# Mutating a nanobody against a lipocalin-like domain

A strand methionine, with leucine and isoleucine side chains nearby, marks the site examined here on a lipocalin-like domain-containing protein from Burkholderiales. The binder is a nanobody of 113 residues. All structures and binding effects come from a prediction model, and none is measured.

Target sequence: MALAAAALVALATGCSGSEPRAEQFVGKWKSSRLATAPLHMHGNGEWEIRSADSQVMQYGLWQLEGQRMVWNIKIDGRLERDVNAIVSAGKNRFELRERDGSVTRFERLE

Starting nanobody: EVQLVESGGGVVQPGGSLRLSCVASRIDVKLLQLAWYRQTPGNQRDWLATIFTLGNTAYADSVKGRFTVSRDNAKNTVYLQMNSLRPEDTALYYCRDDIRSYWGQGTLVTVSS

Folding the sequences together gives this model.
């Protein structure tokens, strides 16, 4: 008599396809590519990078399109668009894949 | 498309200084958020310093006080001035347009006694 060993665990992961929600990204973040100049993301769809003394160093707009974060960066009176795939997103951390394939990690500061 | 070419790498003794250049083409350098990174074999590229389009700068703690980034719009060039160099600063140094994700080819800095 052969016992069917179970296999496995098929991990029934729950709804693995739920889209990220904008509220997950609102806050102040430390970037692996800019560790000493925090990224501030606001619920109204604005972002900025600030110095430690709160001077704005760069700014623009952000929005989600499915599993992608869309940035519009204000440069010299024009908006420059960039799109990053969301590799992971949680309460205190998210990761974006950049155009060159590299991953930028963000850790929540507030 | 942006093109970036680094230069100025070389061999220097500990405590010495070196200035790296990143010459931009096909875009005014004032329109770049340009950052310097370095890489040793087997490791990820480490962020060092950024100059933003508005001219503000930010530095990693490991180089603050020793490295200075500056920009010369007339020469379309960003510089990394490296002072008080240590053997652990030996690496391949890259400039990158952080907005458009374009890398230069890199310039080698060797700090050895």
């Amino acid at each position: 008599m052969a016992l069917a060993a179970a296999a496995l665990v098929a991990l029934a992961t729950g709804c693995s396809g739920s889209e990220p929600r904008a509220e997950q990204f609102v806050g102040k973040w430390k970037s692996s590519r800019l560790a000493t100049a925090p990224l501030h993301m606001h619920g109204n769809g604005e972002w900025e990078i600030r110095s430690a003394d709160s001077q704005v160093m760069q700014y623009g707009l952000w929005q989600l399109e499915g599993q992608r974060m869309v940035w519009n960066i204000k440069i010299d009176g024009r908006l420059e668009r960039d799109v990053n795939a969301i590799v992971s997103a949680g309460k205190n951390r998210f990761e974006l894949r950049e155009r060159d394939g590299s991953v930028t990690r963000f850790e929540r500061l507030e | 498309e942006v093109q970036l070419v680094e230069s100025g790498g070389g061999v220097v003794q500990p405590g010495g200084s070196l200035r790296l250049s990143c010459v931009a083409s096909r875009i005014d350098v004032k329109l770049l958020q340009l950052a310097w990174y370095r890489q040793t074999p087997g490791n990820q590229r480490d962020w060092l310093a950024t100059i933003f389009t508005l001219g503000n700068t930010a530095y990693a703690d490991s180089v603050k006080g020793r490295f200075t980034v500056s920009r010369d719009n007339a020469k379309n060039t960003v510089y990394l001035q490296m002072n008080s160099l240590r053997p652990e600063d030996t690496a391949l140094y890259y400039c990158r347009d952080d907005i458009r994700s374009y890398w230069g080819q890199g310039t080698l800095v060797t700090v050895s006694s």

Numbering is sequential along each chain and follows no antibody scheme. Mutations always belong to the binder.

## 1. T50M/F52Y/I99K/S101E

In CDR2, T50 grazes target L34, and F52 rests against target L34, I49, M57 and Q58. In CDR3, I99 contacts target I73 and I75, and S101 hydrogen-bonds to target E98. The variant is expected to bind far more weakly than the starting design. No reliable complex emerges. Lysine beside isoleucines and glutamate beside acids are both plausible liabilities.

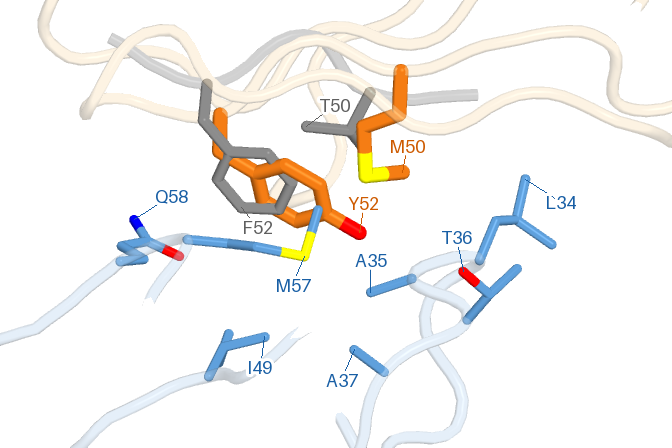
F52Y and T50M near target L34, I49 and M57, with old side chains gray, new ones orange and target residues blue. Here and below, any dashes link polar atoms that lie close in one sampled model; some don't hold up in repeat predictions, and the text doesn't count them.

## 2. L31N/T50A/T53L/Y59R

L31 in CDR1 lies against target I75 and D76, and T50 skims target L34. T53 and the Y59 backbone hydrogen-bond to target Q58 and T36, respectively. Checked in silico, the variant looks like a severe downgrade. Its placement is uncertain, perhaps because asparagine offers less nonpolar surface and leucine lacks threonine's hydroxyl.

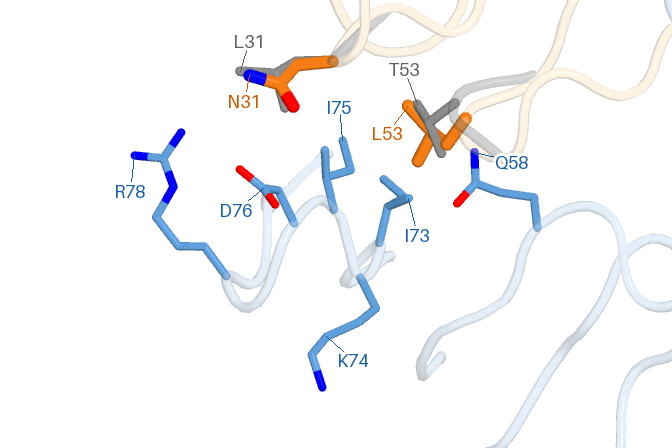
T53L and L31N laid onto the earlier pose, near target Q58, I75 and D76.

## 3. L31I/F52R/Y59K/R96T

Alongside L31, F52 and Y59, this set replaces CDR3's R96, which forms salt bridges with target E98 and D100. The variant is predicted to associate much less readily than the starting design. The model cannot position it dependably. Putting a charge in the hydrophobic patch while removing one from the acidic patch could explain this.

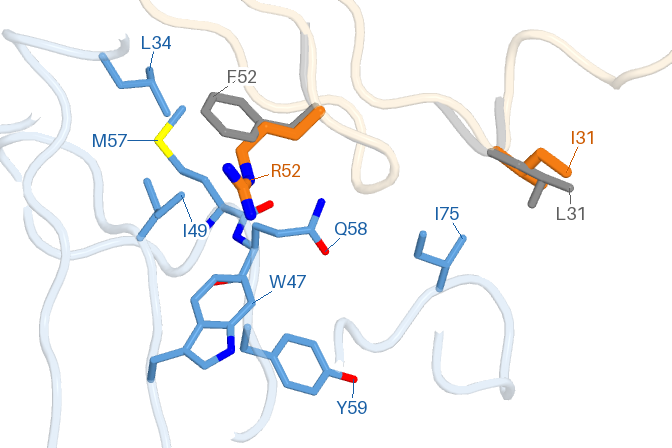
F52R and L31I overlaid on the earlier pose, near target L34, I49, M57 and I75.

## 4. L32I/L54G/N56M/Y59F

L32 in CDR1 has no persistent partner. In CDR2, L54 brushes target V56 and M57, N56 contacts target M57, and Y59 bonds to target T36 through its backbone. What these mutations produce is tighter predicted binding, and all are carried forward. M56 reaches target Q55 as well as M57, F59 keeps the backbone bond, and I32 and G54 make no steady contact. Methionine's flexible, nonpolar chain may suit its target counterpart, though its contribution is not isolated.

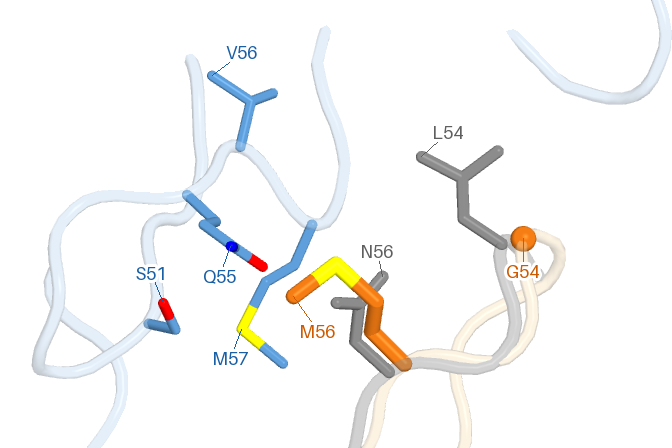
N56M and L54G beside target Q55, V56 and M57.

## 5. Q33R/T57N/R100L

Q33 in CDR1 and T57 in CDR2 lightly touch target Q58 and M57, respectively, while R100 in CDR3 pairs with target E80. The binder bearing these mutations is predicted to underperform the best design so far by a wide margin. No trustworthy pose results. Leucine cannot sustain the salt bridge, which is one possible cause.

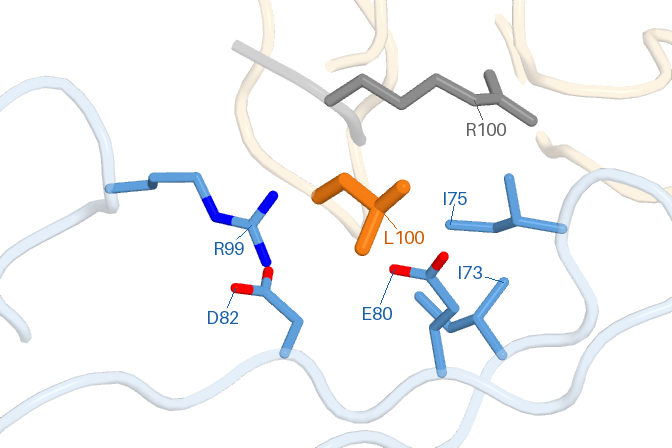
R100L near target I73, E80 and D82.

## 6. T53Y/F59N/D98E

T53 hydrogen-bonds to target Q58 and contacts target I75, F59 retains its backbone bond, and D98 in CDR3 grazes target E98. The computed result is tighter binding, making this the best design so far. Y53 lies against target I75 and D76 and hydrogen-bonds to the latter. The binder's E98 gains a backbone hydrogen bond and a salt bridge with target R33, probably helped by its extra length. N59 still bonds to target T36, so that link needs no aromatic ring.

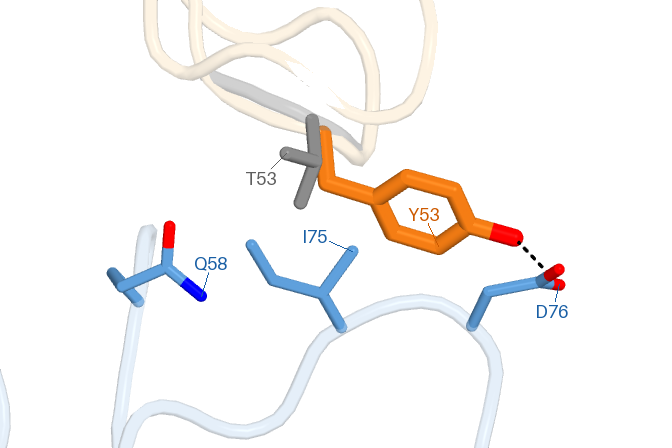
T53Y among target Q58, I75 and D76.

## 7. Q33L/Y53D

Q33 only skims target Q58, whereas Y53 engages target I75 and D76. The variant is predicted to bind more strongly than the best design so far, and both mutations are kept. L33 brushes target Q58 and I75. D53 contacts target I75, makes a backbone hydrogen bond with target Q58, and bonds to the backbone of target D76.

Nearby, the binder's K30 gains a salt bridge with target D76, and its L31 shifts from target I75 to R78, while framework W47 loses a bond to the backbone of target R33. A shorter residue at 53 may let CDR1 settle differently, but the mutations cannot be credited separately.

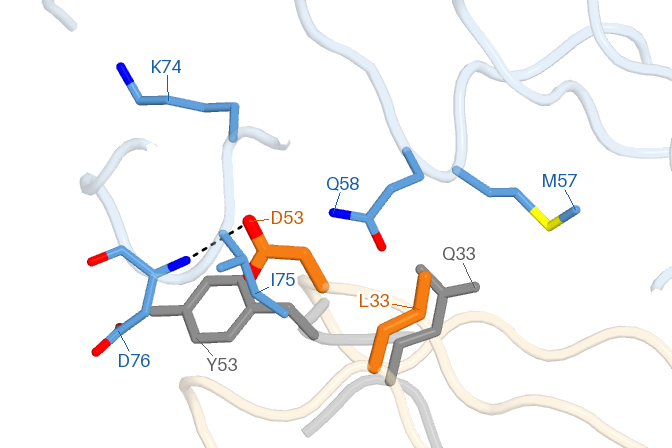
Y53D and Q33L near target Q58, I75 and D76.

## 8. L31K/F52L

L31 now contacts target D76 and R78, and F52 still spans target L34, I49, M57 and Q58. In silico, this pair looks like a downgrade. K31 retains only target D76, and L52 only target M57. Leucine seems too small to cover the ring's patch, and lysine may be repelled by target R78.

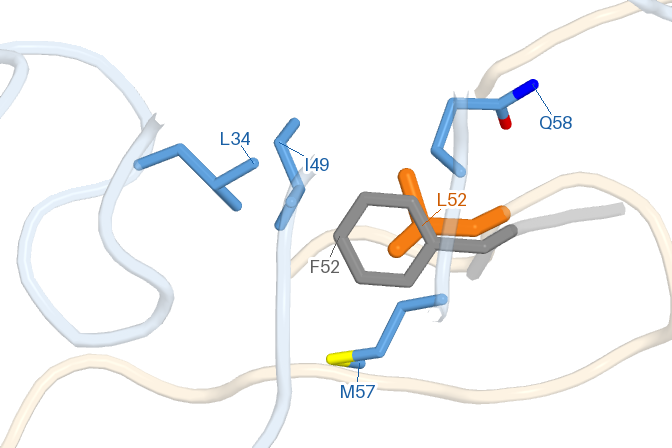
F52L against target L34, I49, M57 and Q58.

## 9. K30R/L33A/M56Y/N59H

K30 pairs with target D76, L33 grazes target Q58 and I75, M56 meets target Q55 and M57, and N59 bonds to target T36. The variant is expected to associate far less readily than the best design so far. Without a dependable pose, contacts cannot explain the loss.

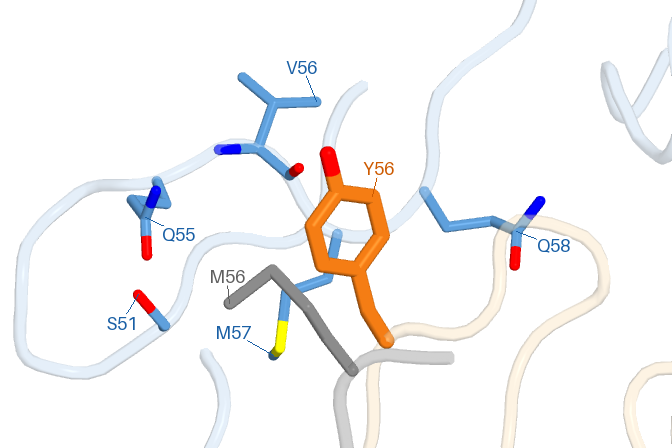
M56Y superimposed on the earlier pose, near target Q55, V56 and M57.

## 10. D53E/S101Y

D53 links target Q58, I75 and D76, while S101 hydrogen-bonds to target E98 and contacts target R99 and D100. These mutations produce much weaker predicted binding. E53 preserves its contacts but brings its charge close to target D76. Y101 touches more of the target and bonds to D82 there instead of E98. Meanwhile, the binder's F52 loses target L34, and framework W103 loses its bond to target D100. Repulsion and crowding plausibly outweigh the added contact.

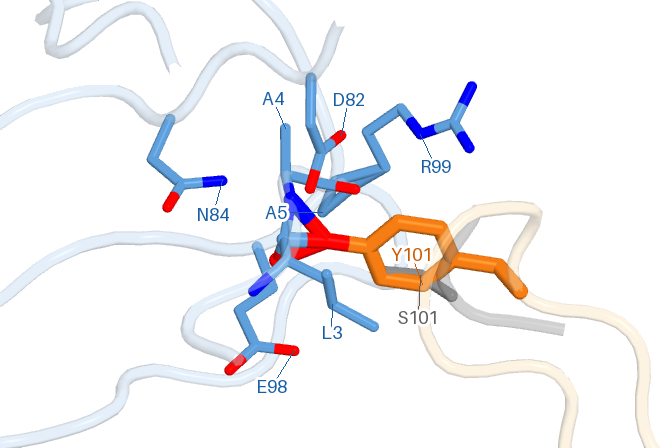
S101Y near target D82, E98 and R99.

## 11. K30R/L31I/D53Q

K30, L31 and D53 all converge on target D76. The binder bearing their replacements is predicted to fall far short of the best design so far. It has no credible placement, which suggests that even chemically similar residues can upset the fit around this loop.

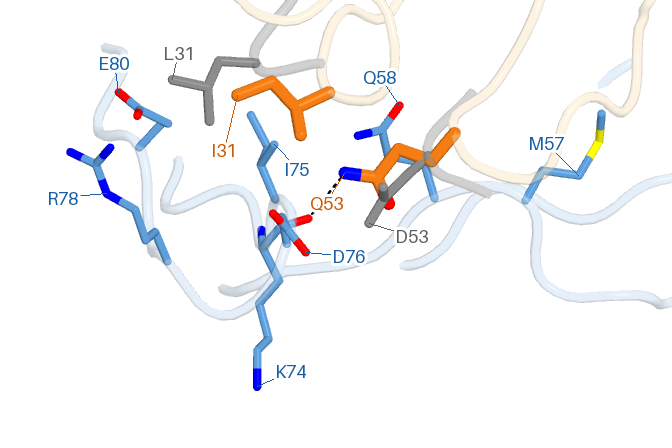
D53Q and L31I near target Q58, I75, D76 and R78.

## 12. F52Q/S101I

F52 covers the patch around target M57, and S101 bonds to target E98. Computed binding for this pair is far weaker, and the model finds no convincing complex. The exchange probably mismatches both sites, placing an amide against nonpolar residues and a hydrocarbon among acids.

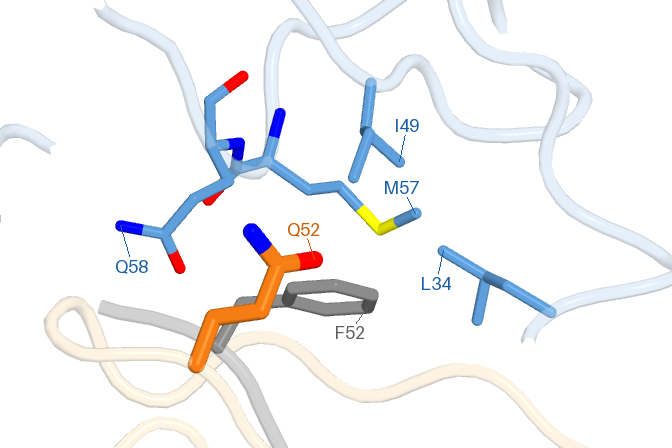
F52Q laid onto the earlier pose, beside target L34, I49, M57 and Q58.

## 13. L31N/I32L/T50I/R96H

L31 contacts target D76 and R78, while I32 and T50 skim target I75 and L34, respectively. R96 pairs with target D100 despite lying near target R33. The variant is expected to bind more weakly than the best design so far. I50 sits more firmly against target L34 and L32 changes little, but N31 and H96 keep only faint contacts. Histidine, shorter and mostly neutral, loses the salt bridge, and a renewed one between binder E98 and target R33 apparently does not offset the losses.

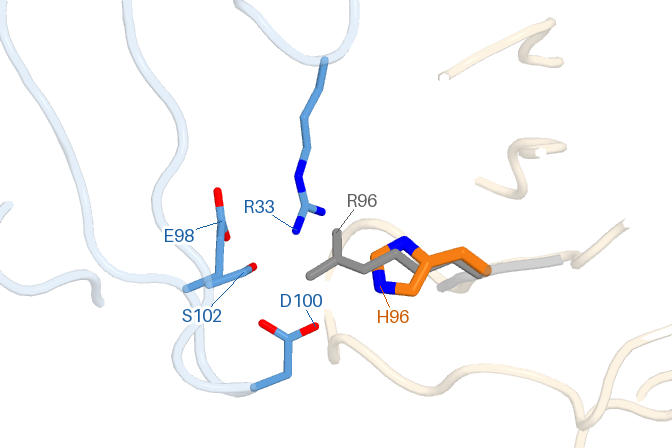
R96H near target R33, E98 and D100.

## 14. L33Q/D53T/M56N/E98D

These mutations restore starting residues. Beforehand, L33 grazes target Q58 and I75, D53 engages target Q58, I75 and D76, M56 meets target Q55 and M57, and binder E98 only brushes target R33, D82 and E98. Checked in silico, the reversion looks like a major downgrade. T53 loses target D76, N56 loses target Q55, and the binder's K30 salt bridge disappears. This supports the replaced residues as a group, without ranking them.

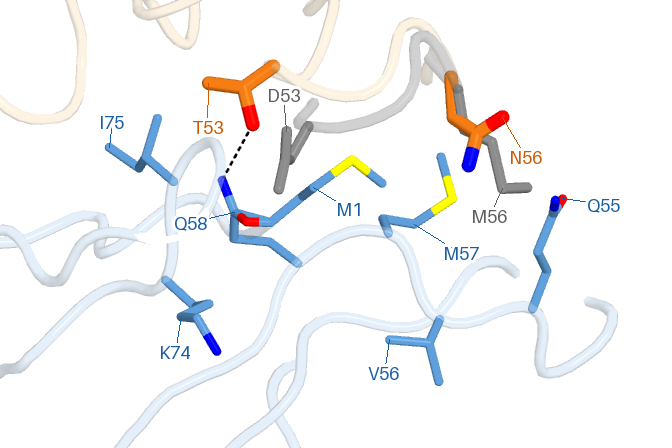
D53T and M56N near target Q55, M57, Q58 and I75.

## 15. F52L/A58D

F52 spans its usual patch, and A58 in CDR2 lightly touches target L34, T36, A37 and M57. The variant is predicted to associate much less readily than the best design so far. L52 again keeps only target M57, while D58 hydrogen-bonds to target T36. The computed drop exceeds that of L31K/F52L, hinting that a carboxylate is costly in these largely nonpolar surroundings.

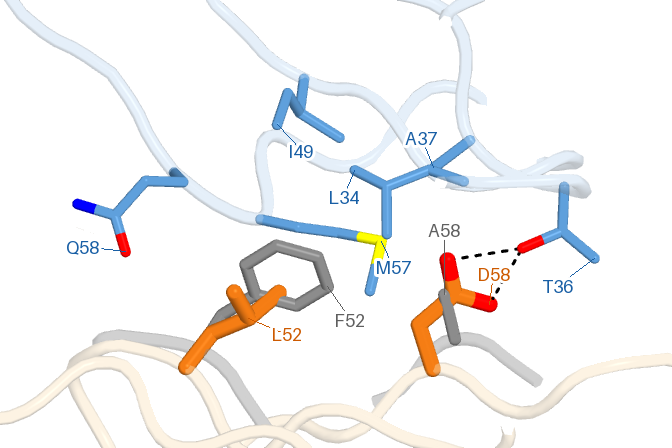
F52L and A58D near target L34, T36 and M57.

## 16. I32V/L33E

I32 and L33 both graze target I75, and L33 also reaches target Q58. What this pair produces is far weaker predicted binding, with no reliable pose. A charge beside target I75 may be harder to accommodate than either leucine or the original neutral glutamine.

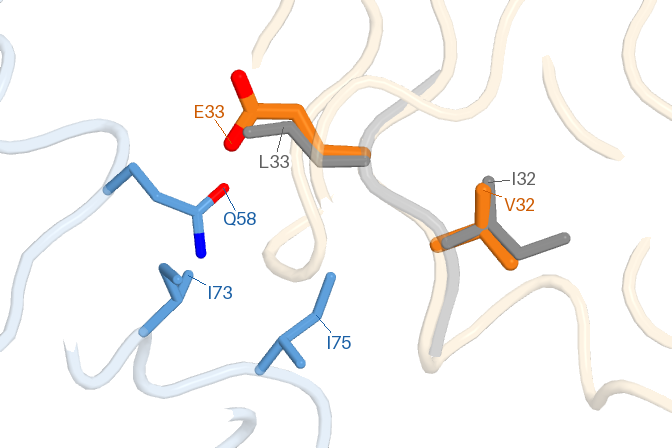
L33E and I32V overlaid on the earlier pose, near target Q58, I73 and I75.

## The preferred design and what the target favors

The best design overall is variant 7, which differs from the start by L32I/Q33L/T53D/L54G/N56M/Y59N/D98E. It is predicted to bind far better than the starting nanobody, and its modelled interface is confident.

Final nanobody: EVQLVESGGGVVQPGGSLRLSCVASRIDVKLILLAWYRQTPGNQRDWLATIFDGGMTANADSVKGRFTVSRDNAKNTVYLQMNSLRPEDTALYYCRDEIRSYWGQGTLVTVSS

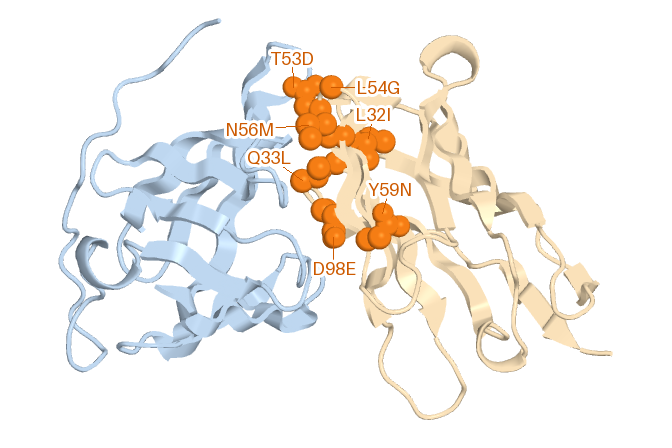
The final complex, with the target pale blue, the binder pale orange and side chains that differ from the start as orange spheres.

The predictions favor a nonpolar center, with the binder's F52 across target L34, I49 and M57, its M56 beside target M57, and its I99 against target I73 and I75. Framework W47 adds cover at target R33 and L34. Around target D76, they favor lysine at binder position 30, leucine at 31, a short aspartate at 53 and a neighboring leucine at 33.

At the acidic edge, the preferred binder offers R96 to target D100, R100 to target E80, and a small hydroxyl, S101, to target E98. Framework Y37 and W103 hydrogen-bond to target R33 and D100, respectively. Binder position 59 acts through its backbone and accepts tyrosine, phenylalanine or asparagine.

The predictions argue against replacing F52, enlarging S101, removing either CDR3 arginine, lengthening the acid at binder position 53, or charging positions 33 and 58. Because every variant combines mutations, these preferences remain inferences, best supported where the same loss recurs, as at F52.